# A nanobody against MreB

The target was the rod shape-determining protein MreB from Halomonadaceae.

Target sequence: MLTLLQDDVMIDVRVAAEGRDDECEAIVRPATDRQRHDLGRAAVGQAWMAWTPTGSELRTIKFMPPKPLRDRDSRELLKSYRFALRVAETYEVTTLALPLPEQAGLSRPEEVLEGELIHTLLGECGALRHLRHLRLHASGEQEAVRYADRLADHQRRHGQSA

Starting nanobody, numbered sequentially along the chain: QVQLVESGGGLVQAGGSLRLSCAASGATSSLKVMTWFRQAPGKEREFVAAVSLNSGGTTYLPSVKGRFTISRDNAKNTVYLQMSSLKPEDTAVYYCGGSPIPGAIFSEQYDYWGQGTQVTVSS

Structure prediction before any mutation:
């Protein structure tokens, strides 16, 4: 299991059956098909805190990546992940589970976009004052290995600059 | 088309209280959330408190939780912010925002804004 430390945020990749993680304070989940229908295309790329009638517990952040994922939707995909992290930061979340694209129900992104996603997540860590653990949830071993390899590549490139 | 009108701002001593109101009119059925933001001089507009128009669920900026209470009057499309234990750092222009995105907390997620009401907390 690869663990990377970026700007005081520990990042790992885990296979998450059913998208559950009882060890994290909060979890990001994609908008349901009903929510996508009700909110329309204007909400693509957005993220928000899910509420219950009690409104008291920080548990679920919703986000709305483009679905289906097309080559021209890369900006909206990256935006949705950035907004999910901004929601977590605003609520002072210390440990966050974040689904990788296939775990979020999307088709596999092209390789360049997978790289851009990791670069975007790592680039956001410097702005996160409260987050200490970012757990990336993979749909299975193939997705986990691809993103773990990208984290290792990033660490090698930036760790070798000295 | 949604119109938002704030009222209730003013000058108050530290430790004091104020109640802000935001009345929504027009095509309000499209709104899912109403939210108070604030903007101090030289700073960006920041989220303060939100209420879901469907569920009544509320959420707060951590620094105001326990001091501020957001509430709504279902019959009048009006949202209130009861502010207590006010501090000089609460000094800002307070804005009411409306959005079709449930749980929205960032200003770029809001299509409708009031004109703002000044709150000044003196030491």
């Amino acid at each position: 299991m690869l663990t990377l430390l970026q700007d005081d945020v520990m990042i790992d990749v885990r296979v998450a059956a059913e998208g559950r993680d009882d060890e994290c304070e909060a979890i990001v989940r994609p908008a349901t098909d009903r929510q996508r229908h009700d909110l329309g295309r204007a909400a693509v790329g957005q993220a928000w805190m899910a509420w219950t009638p009690t409104g008291s517990e920080l548990r679920t952040i919703k986000f709305m990546p483009p679905k289906p994922l097309r080559d021209r939707d890369s900006r909206e995909l990256l935006k949705s992940y950035r907004f999910a992290l901004r929601v977590a930061e605003t609520y002072e979340v210390t440990t966050l589970a974040l689904p990788l694209p296939e775990q979020a129900g999307l088709s596999r992104p092209e390789e360049v976009l997978e790289g851009e996603l990791i670069h975007t997540l790592l680039g956001e860590c410097g702005a996160l004052r409260h987050l200490r653990h970012l757990r990336l949830h993979a749909s299975g071993e193939q997705e986990a290995v691809r993103y773990a390899d990208r984290l290792a590549d990033h660490q090698r490139r930036h760790g070798q600059s000295a | 088309q949604v119109q938002l009108v704030e009222s209730g701002g003013g000058l108050v001593q530290a430790g004091g209280s104020l109640r802000l109101s935001c009345a929504a009119s027009g095509a309000t059925s499209s709104l899912k959330v109403m939210t108070w933001f604030r903007q101090a001089p030289g700073k960006e507009r920041e989220f303060v408190a939100a209420v879901s128009l469907n569920s009544g669920g509320t959420t707060y900026l951590p620094s105001v939780k326990g001091r501020f209470t957001i509430s709504r009057d279902n019959a009048k499309n009006t949202v209130y912010l009861q502010m207590s234990s006010l501090k000089p750092e609460d000094t800002a222009v307070y804005y009411c925002g409306g959005s079709p995105i449930p749980g929205a907390i960032f200003s770029e997620q809001y299509d409708y804004w009031g004109q703002g009401t000044q709150v000044t907390v003196s030491s």

All structures and changes in binding described here were predicted by a computer model, not measured.

## CDR3 and its neighboring loops

The first mutant changed serine 52 to asparagine in CDR2 and isoleucine 105 to valine in CDR3, and predicted binding was weaker. In the starting design, Ser52 lay against the target's Trp51, and Ile105 against a helical patch formed by the target's Val87, Thr90 and Tyr91. Valine is a carbon shorter and may have filled that patch less well, but the mutant could not be placed reliably enough to tell.

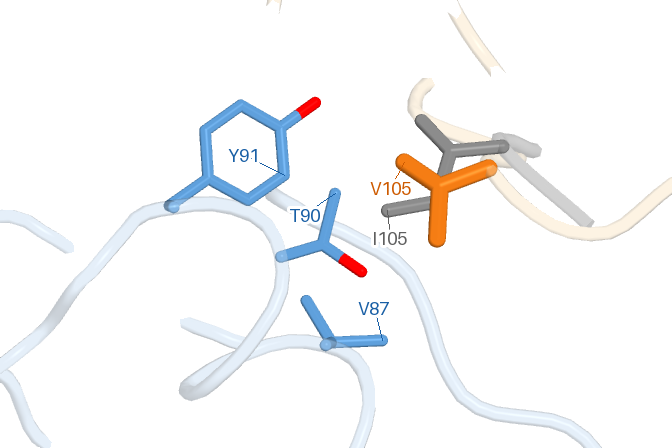
Isoleucine 105 to valine, with the old side chain in gray, the new one in orange and the target's Val87, Thr90 and Tyr91 in blue. Throughout, dashed lines are the polar contacts of just the one model drawn; the description keeps to bonds found in a majority of the models.

Pairing serine 52 to asparagine with methionine 34 to isoleucine in CDR1 left predicted binding about the same. Asn52 rested against the target's Trp51 as serine had, and neither residue at 34 made lasting contact. Asparagine therefore seemed tolerable, though the starting design remained the template.

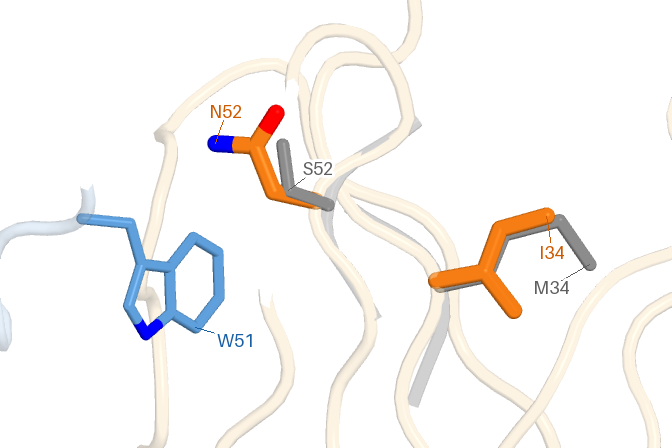
Serine 52 to asparagine and methionine 34 to isoleucine, with the target's Trp51.

Valine 33 to tyrosine, also in CDR1, weakened predicted binding. Valine had only grazed the target's Trp51. A large aromatic ring may not have fitted there, although the mutant's position on the target was uncertain.

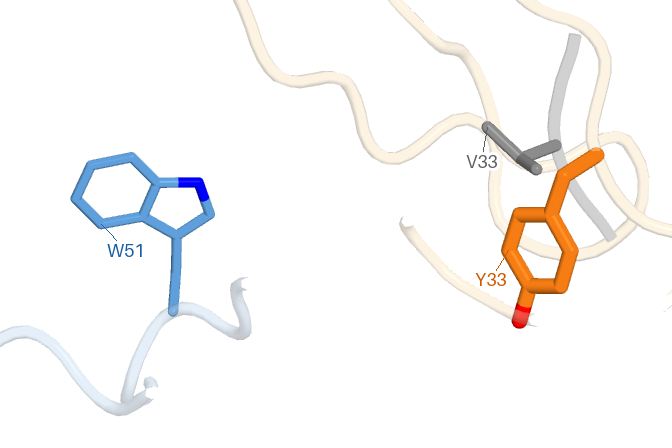
Valine 33 to tyrosine, beside the target's Trp51.

With serine 30 to isoleucine in CDR1 and isoleucine 105 to valine, predicted binding again came out weaker. Ser30 had no regular partner on the target, and no dependable binding arrangement emerged. Suspicion fell on Val105, shared with the first mutant, but it had not been tested alone.

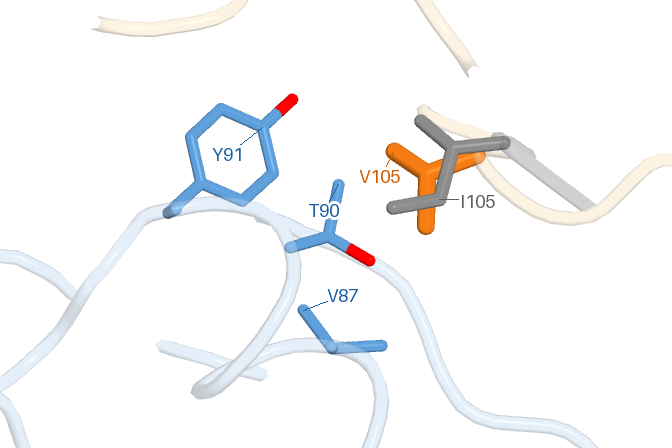
Isoleucine 105 to valine, with the target's Val87, Thr90 and Tyr91.

Combining serine 99 to glycine with isoleucine 105 to valine, both in CDR3, gave stronger predicted binding. Val105 covered the same helical patch as isoleucine, and position 99 made no steady contact before or after. The differences lay elsewhere in the loop. Pro102 traded the target's Leu39 for Trp51, Gly103 gained a backbone-to-backbone hydrogen bond with the target's Met49, and Glu108 lost its salt bridge to the target's Arg86.

Glycine allows backbone angles that serine disfavors, so Gly99 may have let the loop settle differently, perhaps explaining why valine fared better in this pairing. Both mutations entered the template.

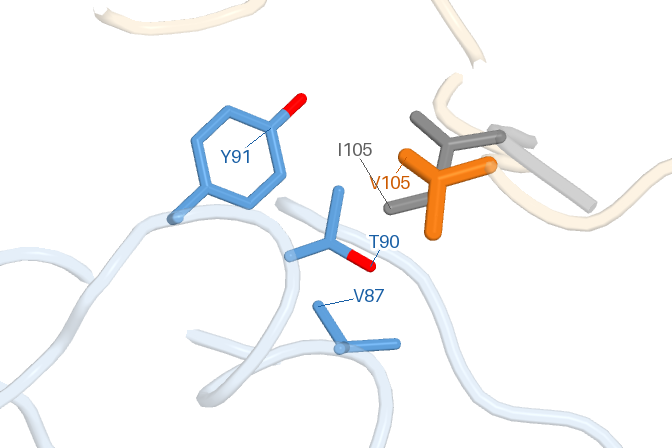
Isoleucine 105 to valine, against the target's Val87, Thr90 and Tyr91.

## The target's strand and helix

Serine 55 to phenylalanine in CDR2, together with glycine 103 to methionine in CDR3, made predicted binding weaker. Both new side chains leaned on the target's Trp51, which Ser55 had only brushed, while the nanobody's Thr59 lost contact with that ring. Position 103 also gave up its backbone hydrogen bond to the target's Met49. The added hydrophobic contact apparently did not repay these losses.

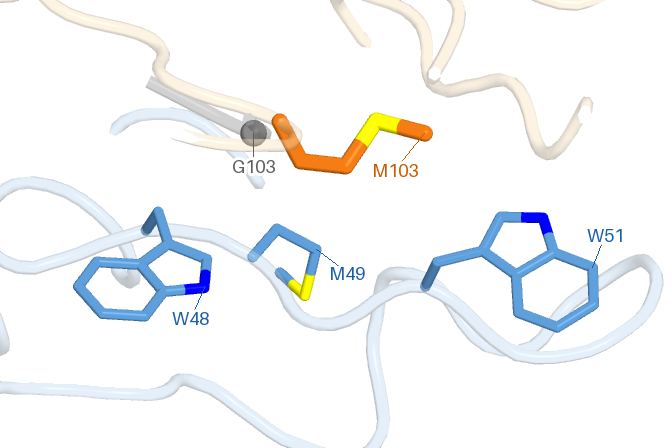
Glycine 103 to methionine, with the target's Trp48, Met49 and Trp51.

Predicted binding became much weaker with serine 52 to valine and phenylalanine 106 to aspartate. Ser52 had touched the target's Trp51, while Phe106 in CDR3 had spread across the target's helix at Phe83, Arg86 and Val87. Aspartate might in principle pair with arginine, but it cannot replace a broad nonpolar ring. That loss was the likelier cause, although the model found no convincing complex and Val52 may have contributed.

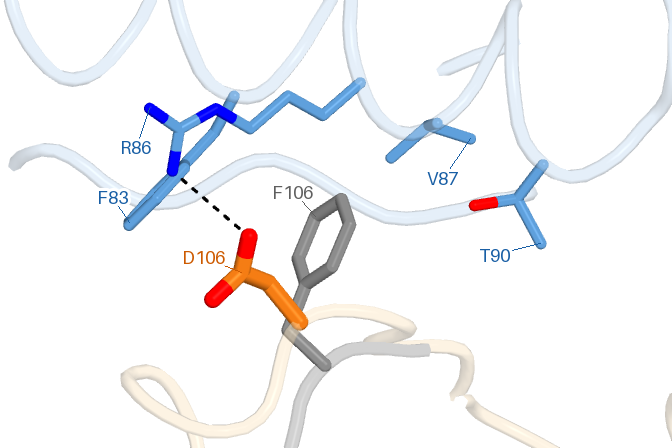
Phenylalanine 106 to aspartate, with the target's Phe83, Arg86, Val87 and Thr90.

A mutant carrying threonine 59 to valine in CDR2 and glutamine 109 to alanine in CDR3 had weaker predicted binding. Thr59 had hydrogen-bonded to the target's Tyr91, and Gln109 to the target's Gln46 and the backbone of Ala47. Valine resembles threonine in shape but lacks its hydroxyl, and it simply nestled against the target's Met49 and Trp51. Alanine hardly reached Gln46. The nanobody's Val33 and Pro102 gained packing and Pro62 lost some, but the missing hydrogen bonds probably mattered more.

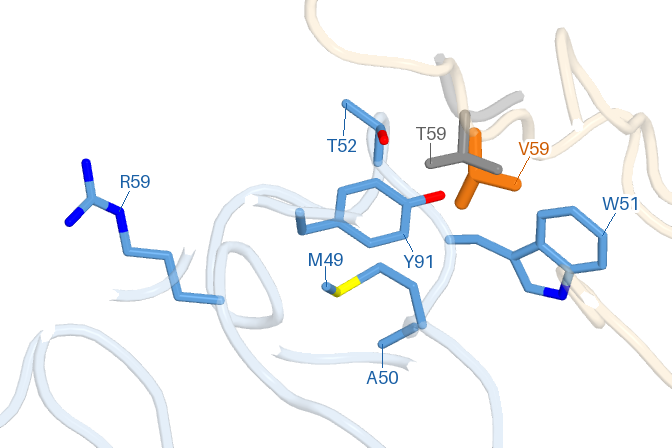
Threonine 59 to valine, with target residues including Met49, Trp51 and Tyr91.

## Around the target's Trp48 and Trp51

Serine 52 to asparagine returned alongside serine 107 to alanine in CDR3, and predicted binding was stronger. Asn52 kept the contact with the target's Trp51, while neither residue at 107 engaged the target consistently. Elsewhere, the nanobody's Ala50 came to rest on Trp51, and Glu108 on the target's Phe83. This suggested an indirect improvement in fit, which could not be assigned to either mutation. Both were carried into the template.

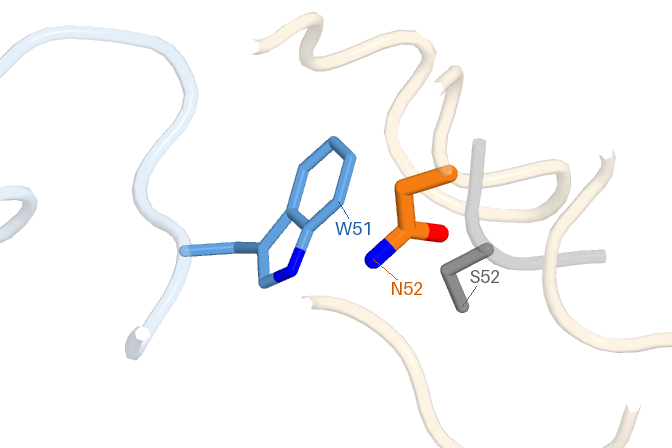
Serine 52 to asparagine, next to the target's Trp51.

Isoleucine 101 to arginine plus glycine 103 to valine, both in CDR3, produced far weaker predicted binding. Ile101 had sat against the target's Trp48, whereas the long, charged arginine lay by the target's Ala42. Val103 touched the target's Leu39 and Trp48 but, like methionine earlier, lacked the backbone bond to Met49. Pro102 also swapped Trp51 for Leu39. The pair seemed to have pulled the loop out of its fit along the target's strand.

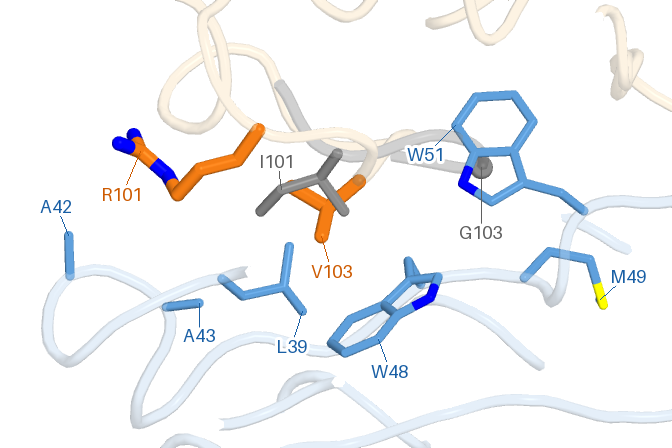
Isoleucine 101 to arginine and glycine 103 to valine, with the target's Leu39, Ala42, Trp48, Met49 and Trp51.

Predicted binding weakened when glycine 57 to tyrosine in CDR2 was joined by alanine 104 to tyrosine in CDR3. The small originals had only skimmed the target's Trp51 and Trp48, respectively. Tyr57 now pressed against the target's Trp51 and Pro53, Tyr104 against Gln46 and Trp48, and Ile101 reached the target's Leu39. These added contacts did not explain the decline.

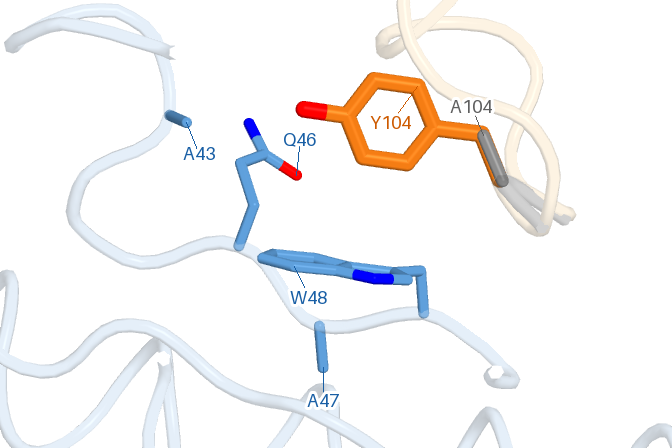
Alanine 104 to tyrosine, with the target's Ala43, Gln46, Ala47 and Trp48.

Alanine 50 to lysine and threonine 58 to serine, both in CDR2, left predicted binding much weaker. The nanobody's Ala50 had fitted against the target's Trp51, which Thr58 touched only lightly. A long, charged lysine in place of a methyl group was the more disruptive substitution on chemical grounds, but there was no trustworthy structure to confirm it.

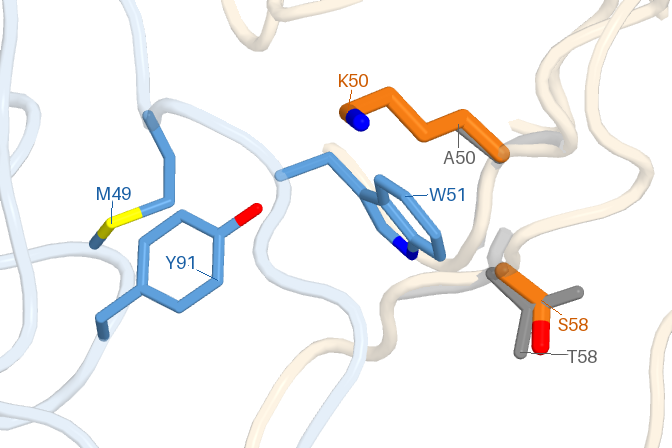
Alanine 50 to lysine and threonine 58 to serine, with the target's Met49, Trp51 and Tyr91.

## CDR2 and the target's loop

Threonine 59 to proline with glutamine 109 to serine also gave far weaker predicted binding. Pro59 stayed against the target's Trp51 and Tyr91 but could not hydrogen-bond to the tyrosine, and proline may also have strained the local backbone. The shorter Ser109 kept a hydrogen bond to the target's Gln46 but lost the one to Ala47. Although Ile101 picked up contact with the target's Ala43 and Gln46, extra packing again appeared to be a poor exchange for polar bonds.

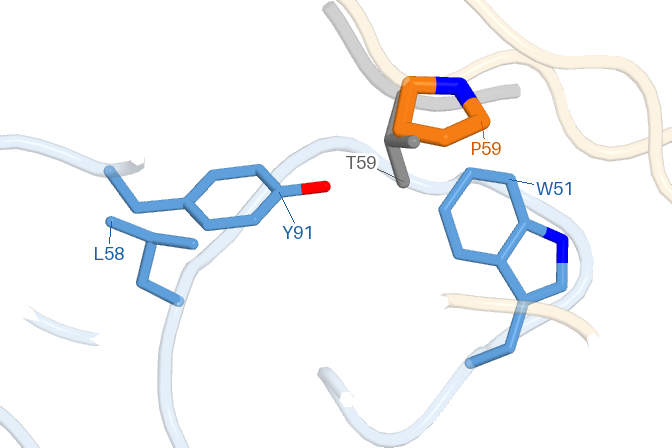
Threonine 59 to proline, with the target's Trp51, Leu58 and Tyr91.

On its own, serine 55 to aspartate strengthened predicted binding. Ser55 had no stable contact in this template, and Asp55 only just reached the target's Thr52 and Pro53, while the nanobody's Ala50 eased away from Trp51. These contacts offered little explanation. Aspartate often suits exposed turns and may have steadied CDR2. This mutant became the template.

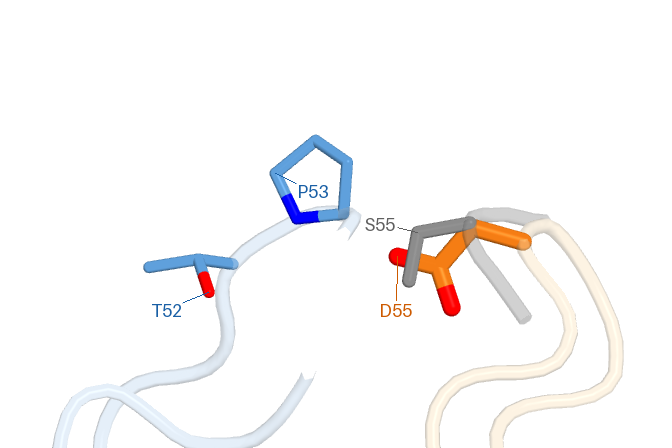
Serine 55 to aspartate, near the target's Thr52 and Pro53.

Much weaker predicted binding followed alanine 50 to serine and isoleucine 101 to serine. Ala50 was by now at the fringe of the target's Trp51, but Ile101 still lay against Trp48. A small, polar serine would leave much of that ring uncovered, making position 101 the likelier cause, though the mutant's placement was unresolved.

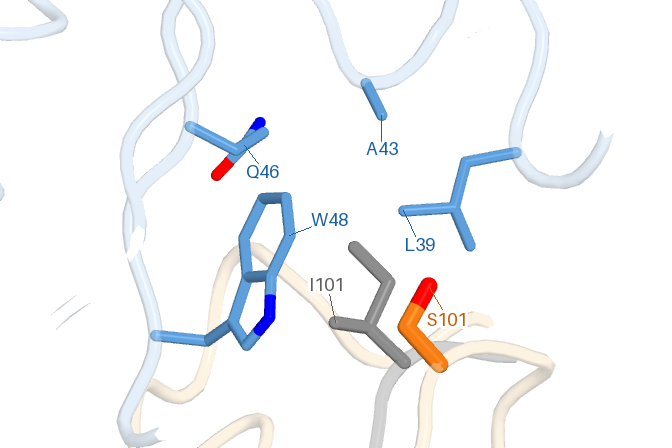
Isoleucine 101 to serine, laid onto the earlier design's pose, with the target's Leu39, Ala43, Gln46 and Trp48.

For threonine 59 to histidine with isoleucine 101 to glutamate, predicted binding was far weaker. The mutations replaced the hydroxyl bonded to the target's Tyr91 with a bulkier ring, and the hydrophobic partner of the target's Trp48 with a negative charge. Either could have done the damage, and the model settled on no clear arrangement.

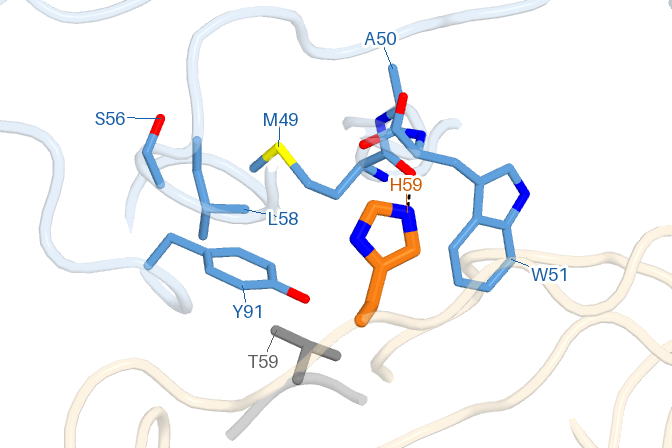
Threonine 59 to histidine, with target residues including Met49, Trp51 and Tyr91.

Tested alone, glycine 57 to tyrosine weakened predicted binding. Where glycine had scarcely met the target's Trp51, tyrosine lay across Trp51, Thr52 and Pro53. The cost may have come from losing glycine's backbone freedom in CDR2, which would also fit the earlier double-tyrosine mutant.

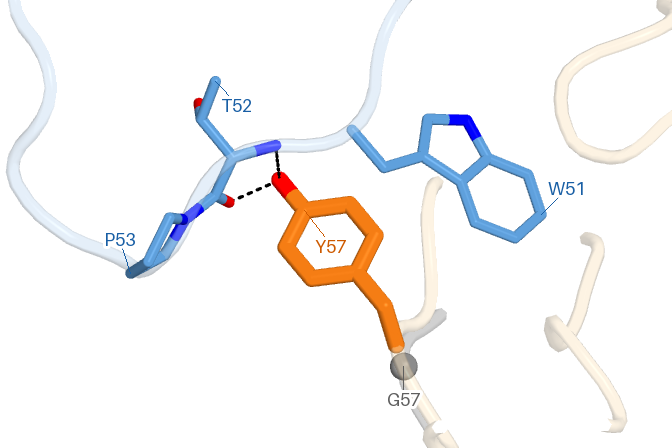
Glycine 57 to tyrosine, with the target's Trp51, Thr52 and Pro53.

## What this surface of MreB wants

The best design carried Asn52, Asp55, Gly99, Val105 and Ala107. Its predicted binding was much stronger than that of the starting nanobody, and its modelled interface was moderately confident.

Final sequence: QVQLVESGGGLVQAGGSLRLSCAASGATSSLKVMTWFRQAPGKEREFVAAVNLNDGGTTYLPSVKGRFTISRDNAKNTVYLQMSSLKPEDTAVYYCGGGPIPGAVFAEQYDYWGQGTQVTVSS

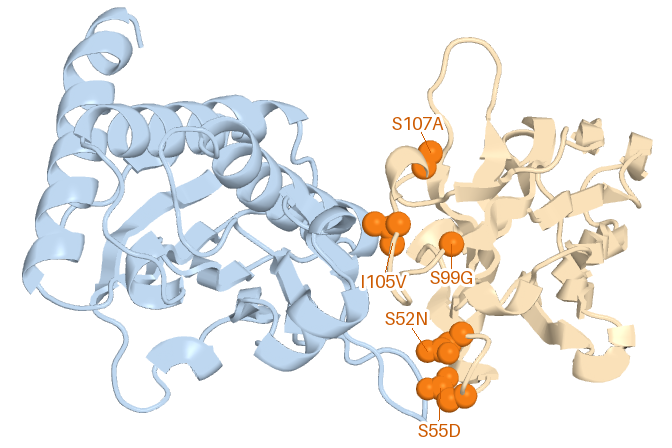
The whole final complex, with the target in pale blue, the nanobody in pale orange and side chains that differ from the start as orange spheres.

The predictions favored hydrophobic CDR3 side chains across the target's strand and helix: Ile101 against Trp48, Pro102 against Trp51, Val105 against Val87, Thr90 and Tyr91, and Phe106 against Phe83, Arg86 and Val87. Valine at 105 was favored only once Gly99 accompanied it.

They also favored keeping the polar anchors: Thr59's hydroxyl to the target's Tyr91, Gly103's backbone to Met49, and Gln109's long amide side chain to Gln46 and the Ala47 backbone. In the final model, Pro102's backbone also hydrogen-bonded to the target's Trp51, Glu108 formed a salt bridge with Lys79, and the framework's Pro62 lay against Tyr91 and Glu92.

Near the target's Trp51, the predictions preferred compact residues, with Ala50, Asn52, Asp55 and Gly57 in CDR2. They argued against aromatic bulk at 33 and 57, polar or charged replacements at 101 and 106, and any side chain at 103, although the evidence at those three CDR3 positions came only from paired mutations. On this surface, more contact often came with weaker predicted binding, while the favored changes were modest ones that left most of the existing contacts in place.